Student: The target is the transcriptional coactivator p15 (PC4) C-terminal domain-containing protein from Mesangiospermae.

Target sequence: MWRKGKRYGGDSGAGFSAQPAKFAKTDSDDGSGDIVVCELSKGRRVTVRNWQGRIVVDIREFYFKDGKELPGKKGISLPLDQWEVLRDHIDEINEAVMENA

Starting minibinder: PSPAAIEAARKMLAALAAYKNGRPREAARLLRETGMTQTVDGVPEDEFTDQDLRDALSLFYEFVINLADQKAIATGKLPPKNQ

Predicted starting complex, target first:
């Protein structure tokens, strides 16, 4: 039995199928207007949030509570300028990560 | 890209390295200096439990790997992994 608020990759939004990410919206109440872009791993998601008029790329663990899927209190939020740095240097960052693994 | 954003990314990488090398206090210090770790309400996180540190670094690590893999697939440098 699967739960509506725990749709772990049941939606197409977690795809690496080269299809542009159409935002994946679950039936669960997972934040007003937040756009789930993809799921990195079980319960870890990239969302696009509009917080007080600012767009951030939010990477955060979600957990199940009382039949609802809720965002973890702590995560990583990237305002657009930090997102652009990460995006533009992702290969260099990944190489550094792999070399220090 | 702004110099502050570049510096924050470099510090996150240094935090990752410190954590993997068994220096969690240094990792937490560096992670705090990035300003990237925030509560869901957008308030910067100043204090880390061991679990908070693991969660933040694990999130960043997976995000970096996922983005790099997607770019490599899109440019033909890595075959598609999706089954």
């Amino acid at each position: 039995m699967w739960r509506k608020g725990k749709r772990y990759g049941g939606d197409s939004g977690a795809g690496f199928s080269a299809q542009p990410a159409k935002f994946a919206k679950t039936d669960s109440d997972d934040g007003s207007g937040d756009i789930v872009v993809c799921e990195l791993s079980k319960g870890r998601r990239v969302t696009v949030r509009n917080w007080q008029g600012r767009i951030v790329v939010d990477i955060r663990e979600f957990y199940f509570k009382d039949g609802k899927e809720l965002p973890g209190k702590k995560g990583i939020s990237l305002p657009l300028d930090q997102w652009e740095v990460l995006r533009d240097h992702i290969d260099e960052i990944n190489e550094a990560v792999m070399e220090n693994a | 890209p702004s110099p502050a954003a570049i510096e924050a990314a470099r510090k996150m990488l240094a935090a990752l390295a410190a954590y993997k090398n068994g220096r969690p206090r240094e990792a937490a210090r560096l992670l705090r200096e990035t300003g990237m770790t925030q509560t869901v309400d957008g308030v910067p996180e100043d204090e880390f439990t061991d679990q908070d540190l693991r969660d933040a670094l694990s999130l960043f690590y997976e995000f970096v790997i996922n983005l790099a893999d997607q770019k490599a697939i899109a440019t033909g440098k890595l075959p598609p992994k999706n089954q």

Tutor: Every effect rests on how a structure prediction model scores the interface, so structures and outcomes alike are computed, not measured.

Student: The first step is A17I/Q38F. Binder A17 has no stable contact, while Q38, on the strand, makes backbone hydrogen bonds to target R60 and G75 and touches S77. What happens?

Tutor: Predicted affinity increases greatly, and this becomes the parent sequence. I17 reaches target N100 from helix 1, and F38 lies against target I76. The added hydrophobic surface probably helps, though neither edit can be credited alone.

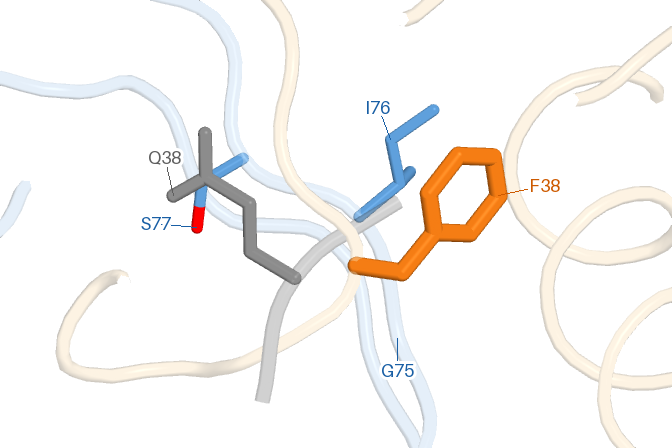
Q38F beside target G75, I76 and S77, with the old side chain gray, the new one orange and target residues blue. Each close-up shows one of several predicted models, with close polar atoms joined by dashes; only those that persist from model to model count as bonds in the text.

Student: What about L13V/F60N? Binder L13 rests on target A96 and V97, and F60, in helix 3, on target I76 and L78.

Tutor: It ranks far lower than the parent sequence. V13 touches target I93 instead, and N60 keeps only target I76. A polar amide likely suits that greasy patch poorly, but the two effects are not separated.

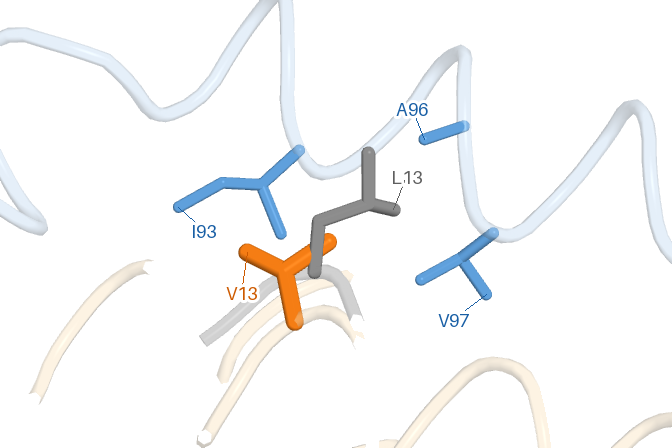
L13V with target I93, A96 and V97.

Student: And D41E/F60L? It replaces the same phenylalanine, plus a loop aspartate that touches target W51.

Tutor: This is expected to reduce affinity sharply. E41 forms a backbone hydrogen bond with target K73, while L60 only grazes target L78. Both steps that remove F60 fare badly, suggesting that the ring's size matters as well as its hydrophobicity.

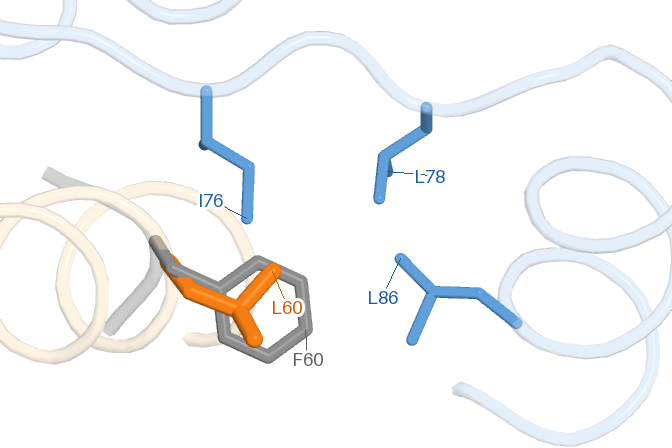
F60L with target I76, L78 and L86.

Student: In T37M/D41L, that aspartate changes along with binder T37, whose backbone pairs with target S77. How does it fare?

Tutor: It ranks about level, so the parent sequence stays. M37 keeps the pairing and adds target P79, and L41 bonds to the backbone of target K73. Strand pairing uses main-chain atoms, which may explain the tolerance.

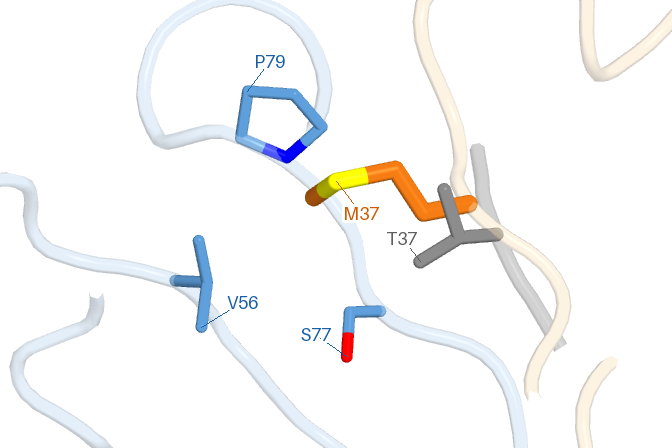
T37M with target V56, S77 and P79.

Student: What does L16P/K77M do? Binder L16 contacts target V97, and binder K77 just brushes target D91.

Tutor: Predicted affinity is essentially unchanged, and the edits are not kept. P16 touches target A96 and V97, while M77 has no lasting partner. Proline usually strains a helix, and the contacts do not explain why no cost appears.

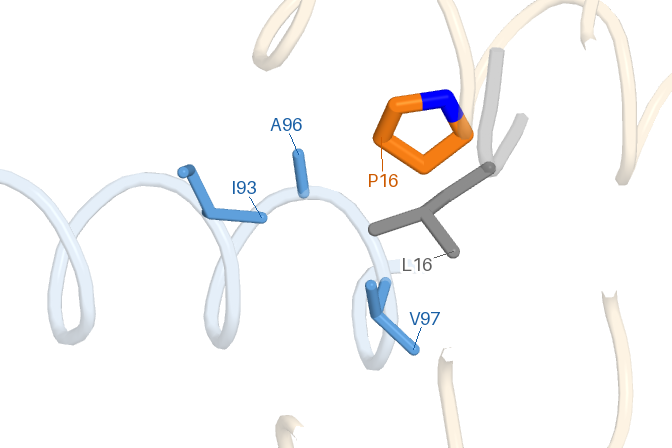
L16P with target I93, A96 and V97.

Student: A56I/N66Y alters helix 3, where A56 touches target G75 and N66 touches target L40. What is the result?

Tutor: The pair is superior by the score and becomes the parent sequence. I56 spans target K74, G75 and I76, and Y66 covers target C38 as well as L40. Either or both larger side chains may fill space that was left open.

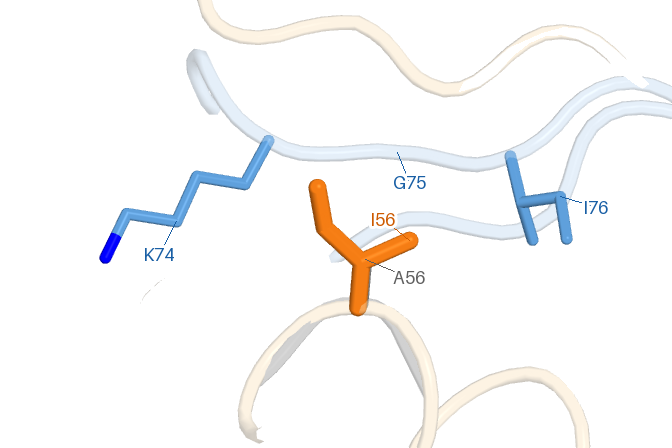
A56I with target K74, G75 and I76.

Student: Binder F38 lies against target I76. What follows from F38N alone?

Tutor: Predicted affinity decreases, so F38 stays. N38 holds no consistent contact with the target. This single edit shows that phenylalanine is favored over asparagine here, probably because it covers the nonpolar side chain of target I76.

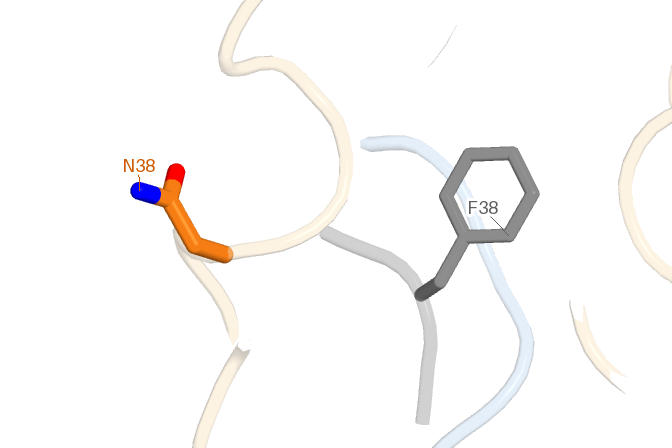
F38N, with the old binder laid onto the new pose and no target residue near enough to draw.

Student: How about L16K/M36S? Binder L16 touches target V97, and M36, in a loop, sits on target I76 and L78.

Tutor: That is predicted to diminish binding. K16 retains target V97 and adds A101, but S36 loses target L78. Thinner hydrophobic cover could be responsible, as could a charge beside the target's valine.

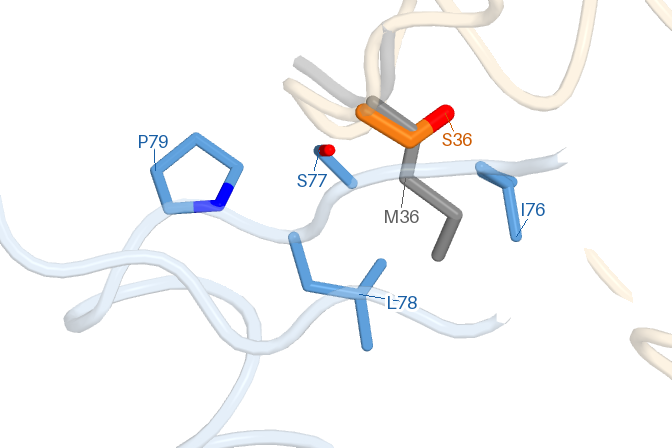
M36S with target I76, S77, L78 and P79, the old binder overlaid on the new pose.

Student: And K20T/T39V? Binder K20 skims target A101, and T39 pairs with the backbone of target G75.

Tutor: The score hardly moves, and the parent sequence stands. T20 has only a glancing contact with target N100, and V39 keeps the backbone bond. Valine is branched like threonine and plausibly serves the strand equally well.

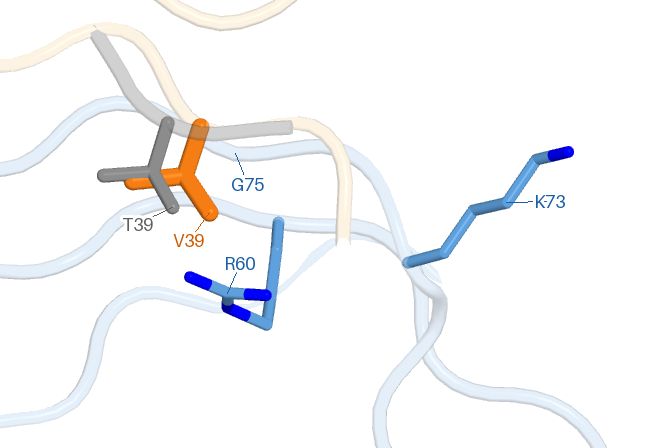
T39V with target R60, K73 and G75.

Student: Next is E62R/L67Q. Binder E62 touches target L40, hydrogen-bonds to S41 and forms a salt bridge with R44. Binder L67 nestles against target W83, L86 and I90. How does it compare?

Tutor: It is far inferior by the score, and the binder shifts on the target. R62 puts a positive charge near target R44, and Q67 retains only target I90. Charge repulsion and lost hydrophobic packing are both likely costs, in unknown proportions.

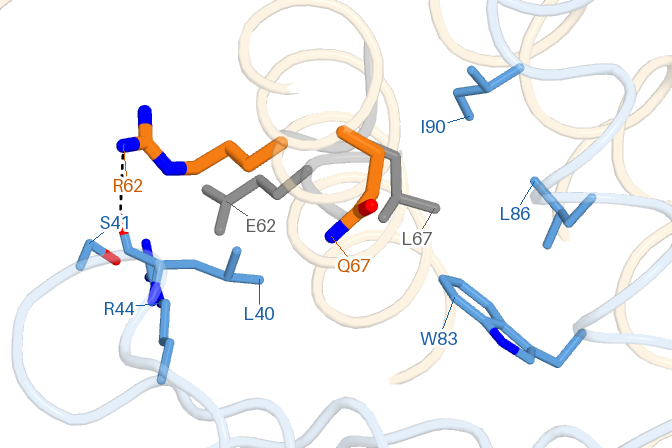
E62R/L67Q with target L40, S41, R44, W83, L86 and I90.

Student: Binder L13 now contacts target I93 and A96. What does L13A do?

Tutor: It is expected to enhance affinity and is carried forward. A13 still touches target I93, while binder A9 gains that same partner and binder I17 gains target V97. The small side chain may let helix 1 settle more snugly against the target's helix.

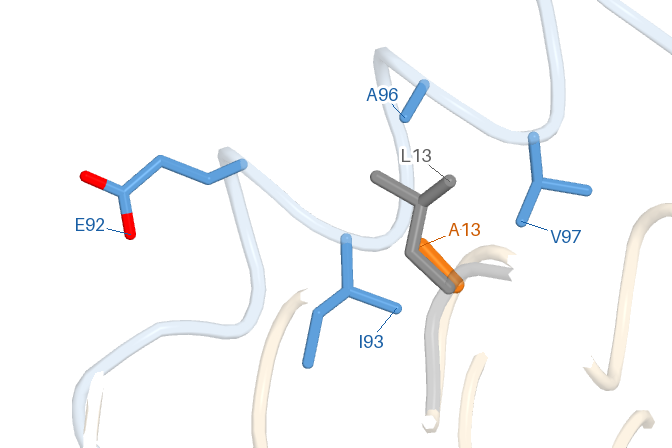
L13A with target E92, I93, A96 and V97.

Student: On the same binder helix, A8 touches target V85. What about A8Q?

Tutor: Predicted affinity holds steady, and A8 stays. Q8 touches the same valine, and no other contacts change. Its extra atoms presumably point toward solvent.

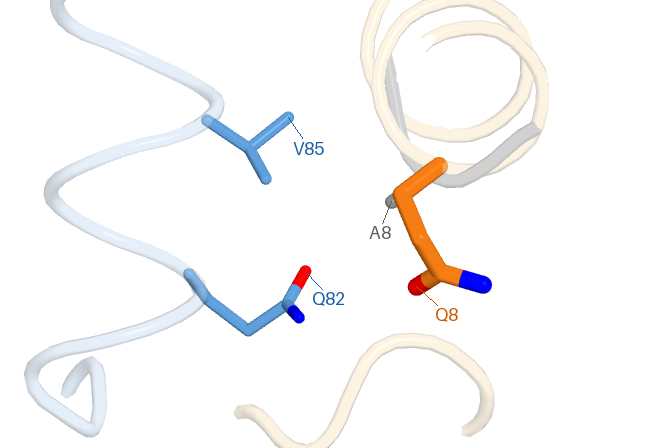
A8Q with target Q82 and V85.

Student: In A9G/Y66K, the binder's alanine starts against target H89 and I93, and its tyrosine against target C38 and L40. Where does this step rank?

Tutor: It ranks lower than the parent sequence. G9 only brushes target V85 and I93. K66 touches target L40 and hydrogen-bonds to its backbone, but loses C38. Reduced packing at either site may be the cause, and glycine may also loosen the helix.

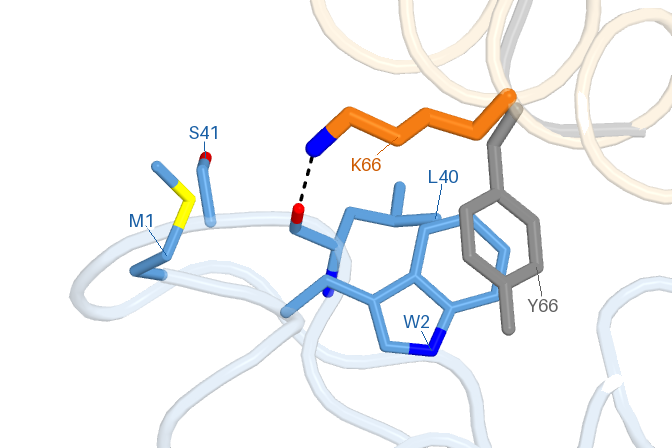
Y66K with target M1, W2, L40 and S41, the old binder overlaid on the new pose.

Student: What of T39I/K71R? Binder T39 pairs with target G75, and K71 forms a salt bridge with target D91.

Tutor: The two designs are about even, so the parent sequence remains. I39 preserves the backbone bond, and R71 preserves the salt bridge while adding target I90. Each replacement seems to do its predecessor's job.

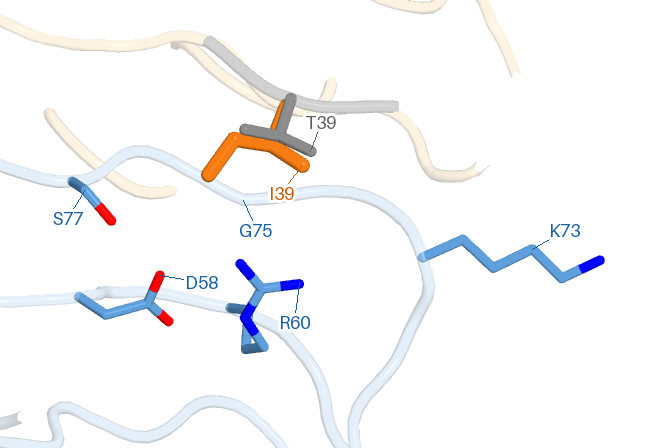
T39I with target D58, R60, K73, G75 and S77, the old binder overlaid on the new pose.

Student: D41E/K71Y changes that lysine again, along with binder D41, which now touches target K73 and bonds to its backbone. What happens?

Tutor: Predicted binding is much the same, and neither edit is kept. E41 makes the same contacts. Y71 lies against target I90 and D91 without a salt bridge, so the bridge appears dispensable, or the new packing offsets its loss. The tolerance of E41 also points to F60L as the likelier cost in D41E/F60L.

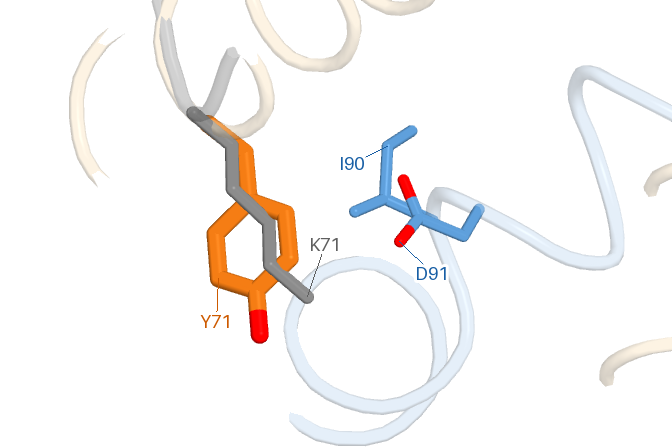
K71Y with target I90 and D91.

Student: And T37K, where the binder's backbone pairs with target S77?

Tutor: It makes no real difference to the ranking, and T37 stays. K37 maintains the pairing, as methionine does, which suggests that the backbone matters more here than the side chain.

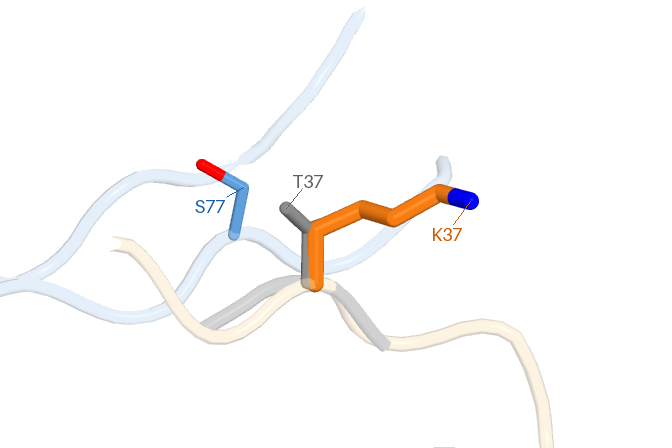
T37K with target S77.

Student: How does V64W/Y66I fare? Binder V64 touches target I90, and Y66 covers target C38 and L40.

Tutor: Predicted affinity decreases steeply. W64 reaches target L86, I90, I93 and N94, but I66 loses target C38, binder F63 loses target V57, and binder L67 loses target I90. Tryptophan may crowd its neighbors out of place, although removing the tyrosine could also contribute.

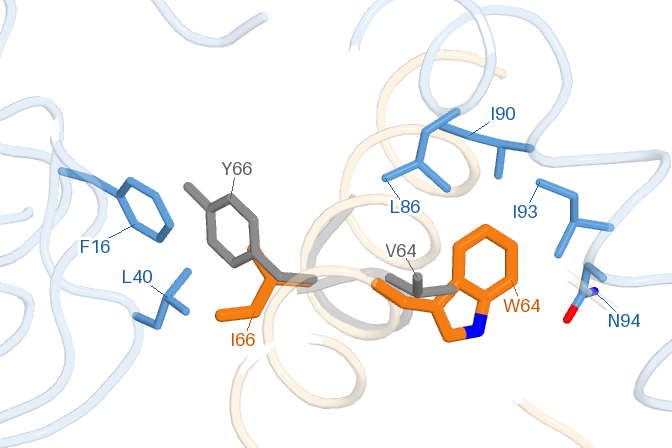
V64W/Y66I with target F16, L40, L86, I90, I93 and N94, the old binder overlaid on the new pose.

Student: Which design ranks highest overall?

Tutor: The one carrying L13A/A17I/Q38F/A56I/N66Y. It ranks far higher than the start, and its interface is predicted with confidence.

Its sequence is: PSPAAIEAARKMAAALIAYKNGRPREAARLLRETGMTFTVDGVPEDEFTDQDLRDILSLFYEFVIYLADQKAIATGKLPPKNQ

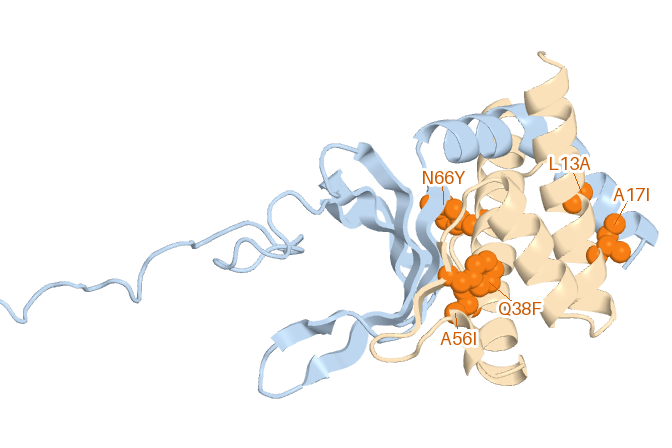
The whole final complex, with the target pale blue, the binder pale orange and side chains that differ from the start as orange spheres.

Student: So what does this target want from a binder?

Tutor: The predictions favor well-fitted hydrophobic cover. Binder M36, F38, I56 and F60 gather around target I76, with M36 and F60 also reaching target L78. Binder F63 and L67 meet target W83 and L86, and aromatic Y66 covers target C38 and L40. Beside them, acidic E62 complements target R44. Most of these preferences come from paired edits, and the case for F63 rests on contacts alone.

On binder helix 1, the predictions favor alanine at 9 and 13 against target I93, with the larger I17 reaching target V97 and N100. On the binder strand, positions 37 and 39 pair with the backbone of target S77 and G75 and accept several side chains. Binder positions 8, 20 and 71 also tolerate the replacements tried.

The changes to avoid are those seen in lower-ranking designs: smaller or polar replacements at binder 36, 38, 60 and 67, a positive charge at 62, glycine at 9, a bulky ring at 64, and loss of the ring at 66.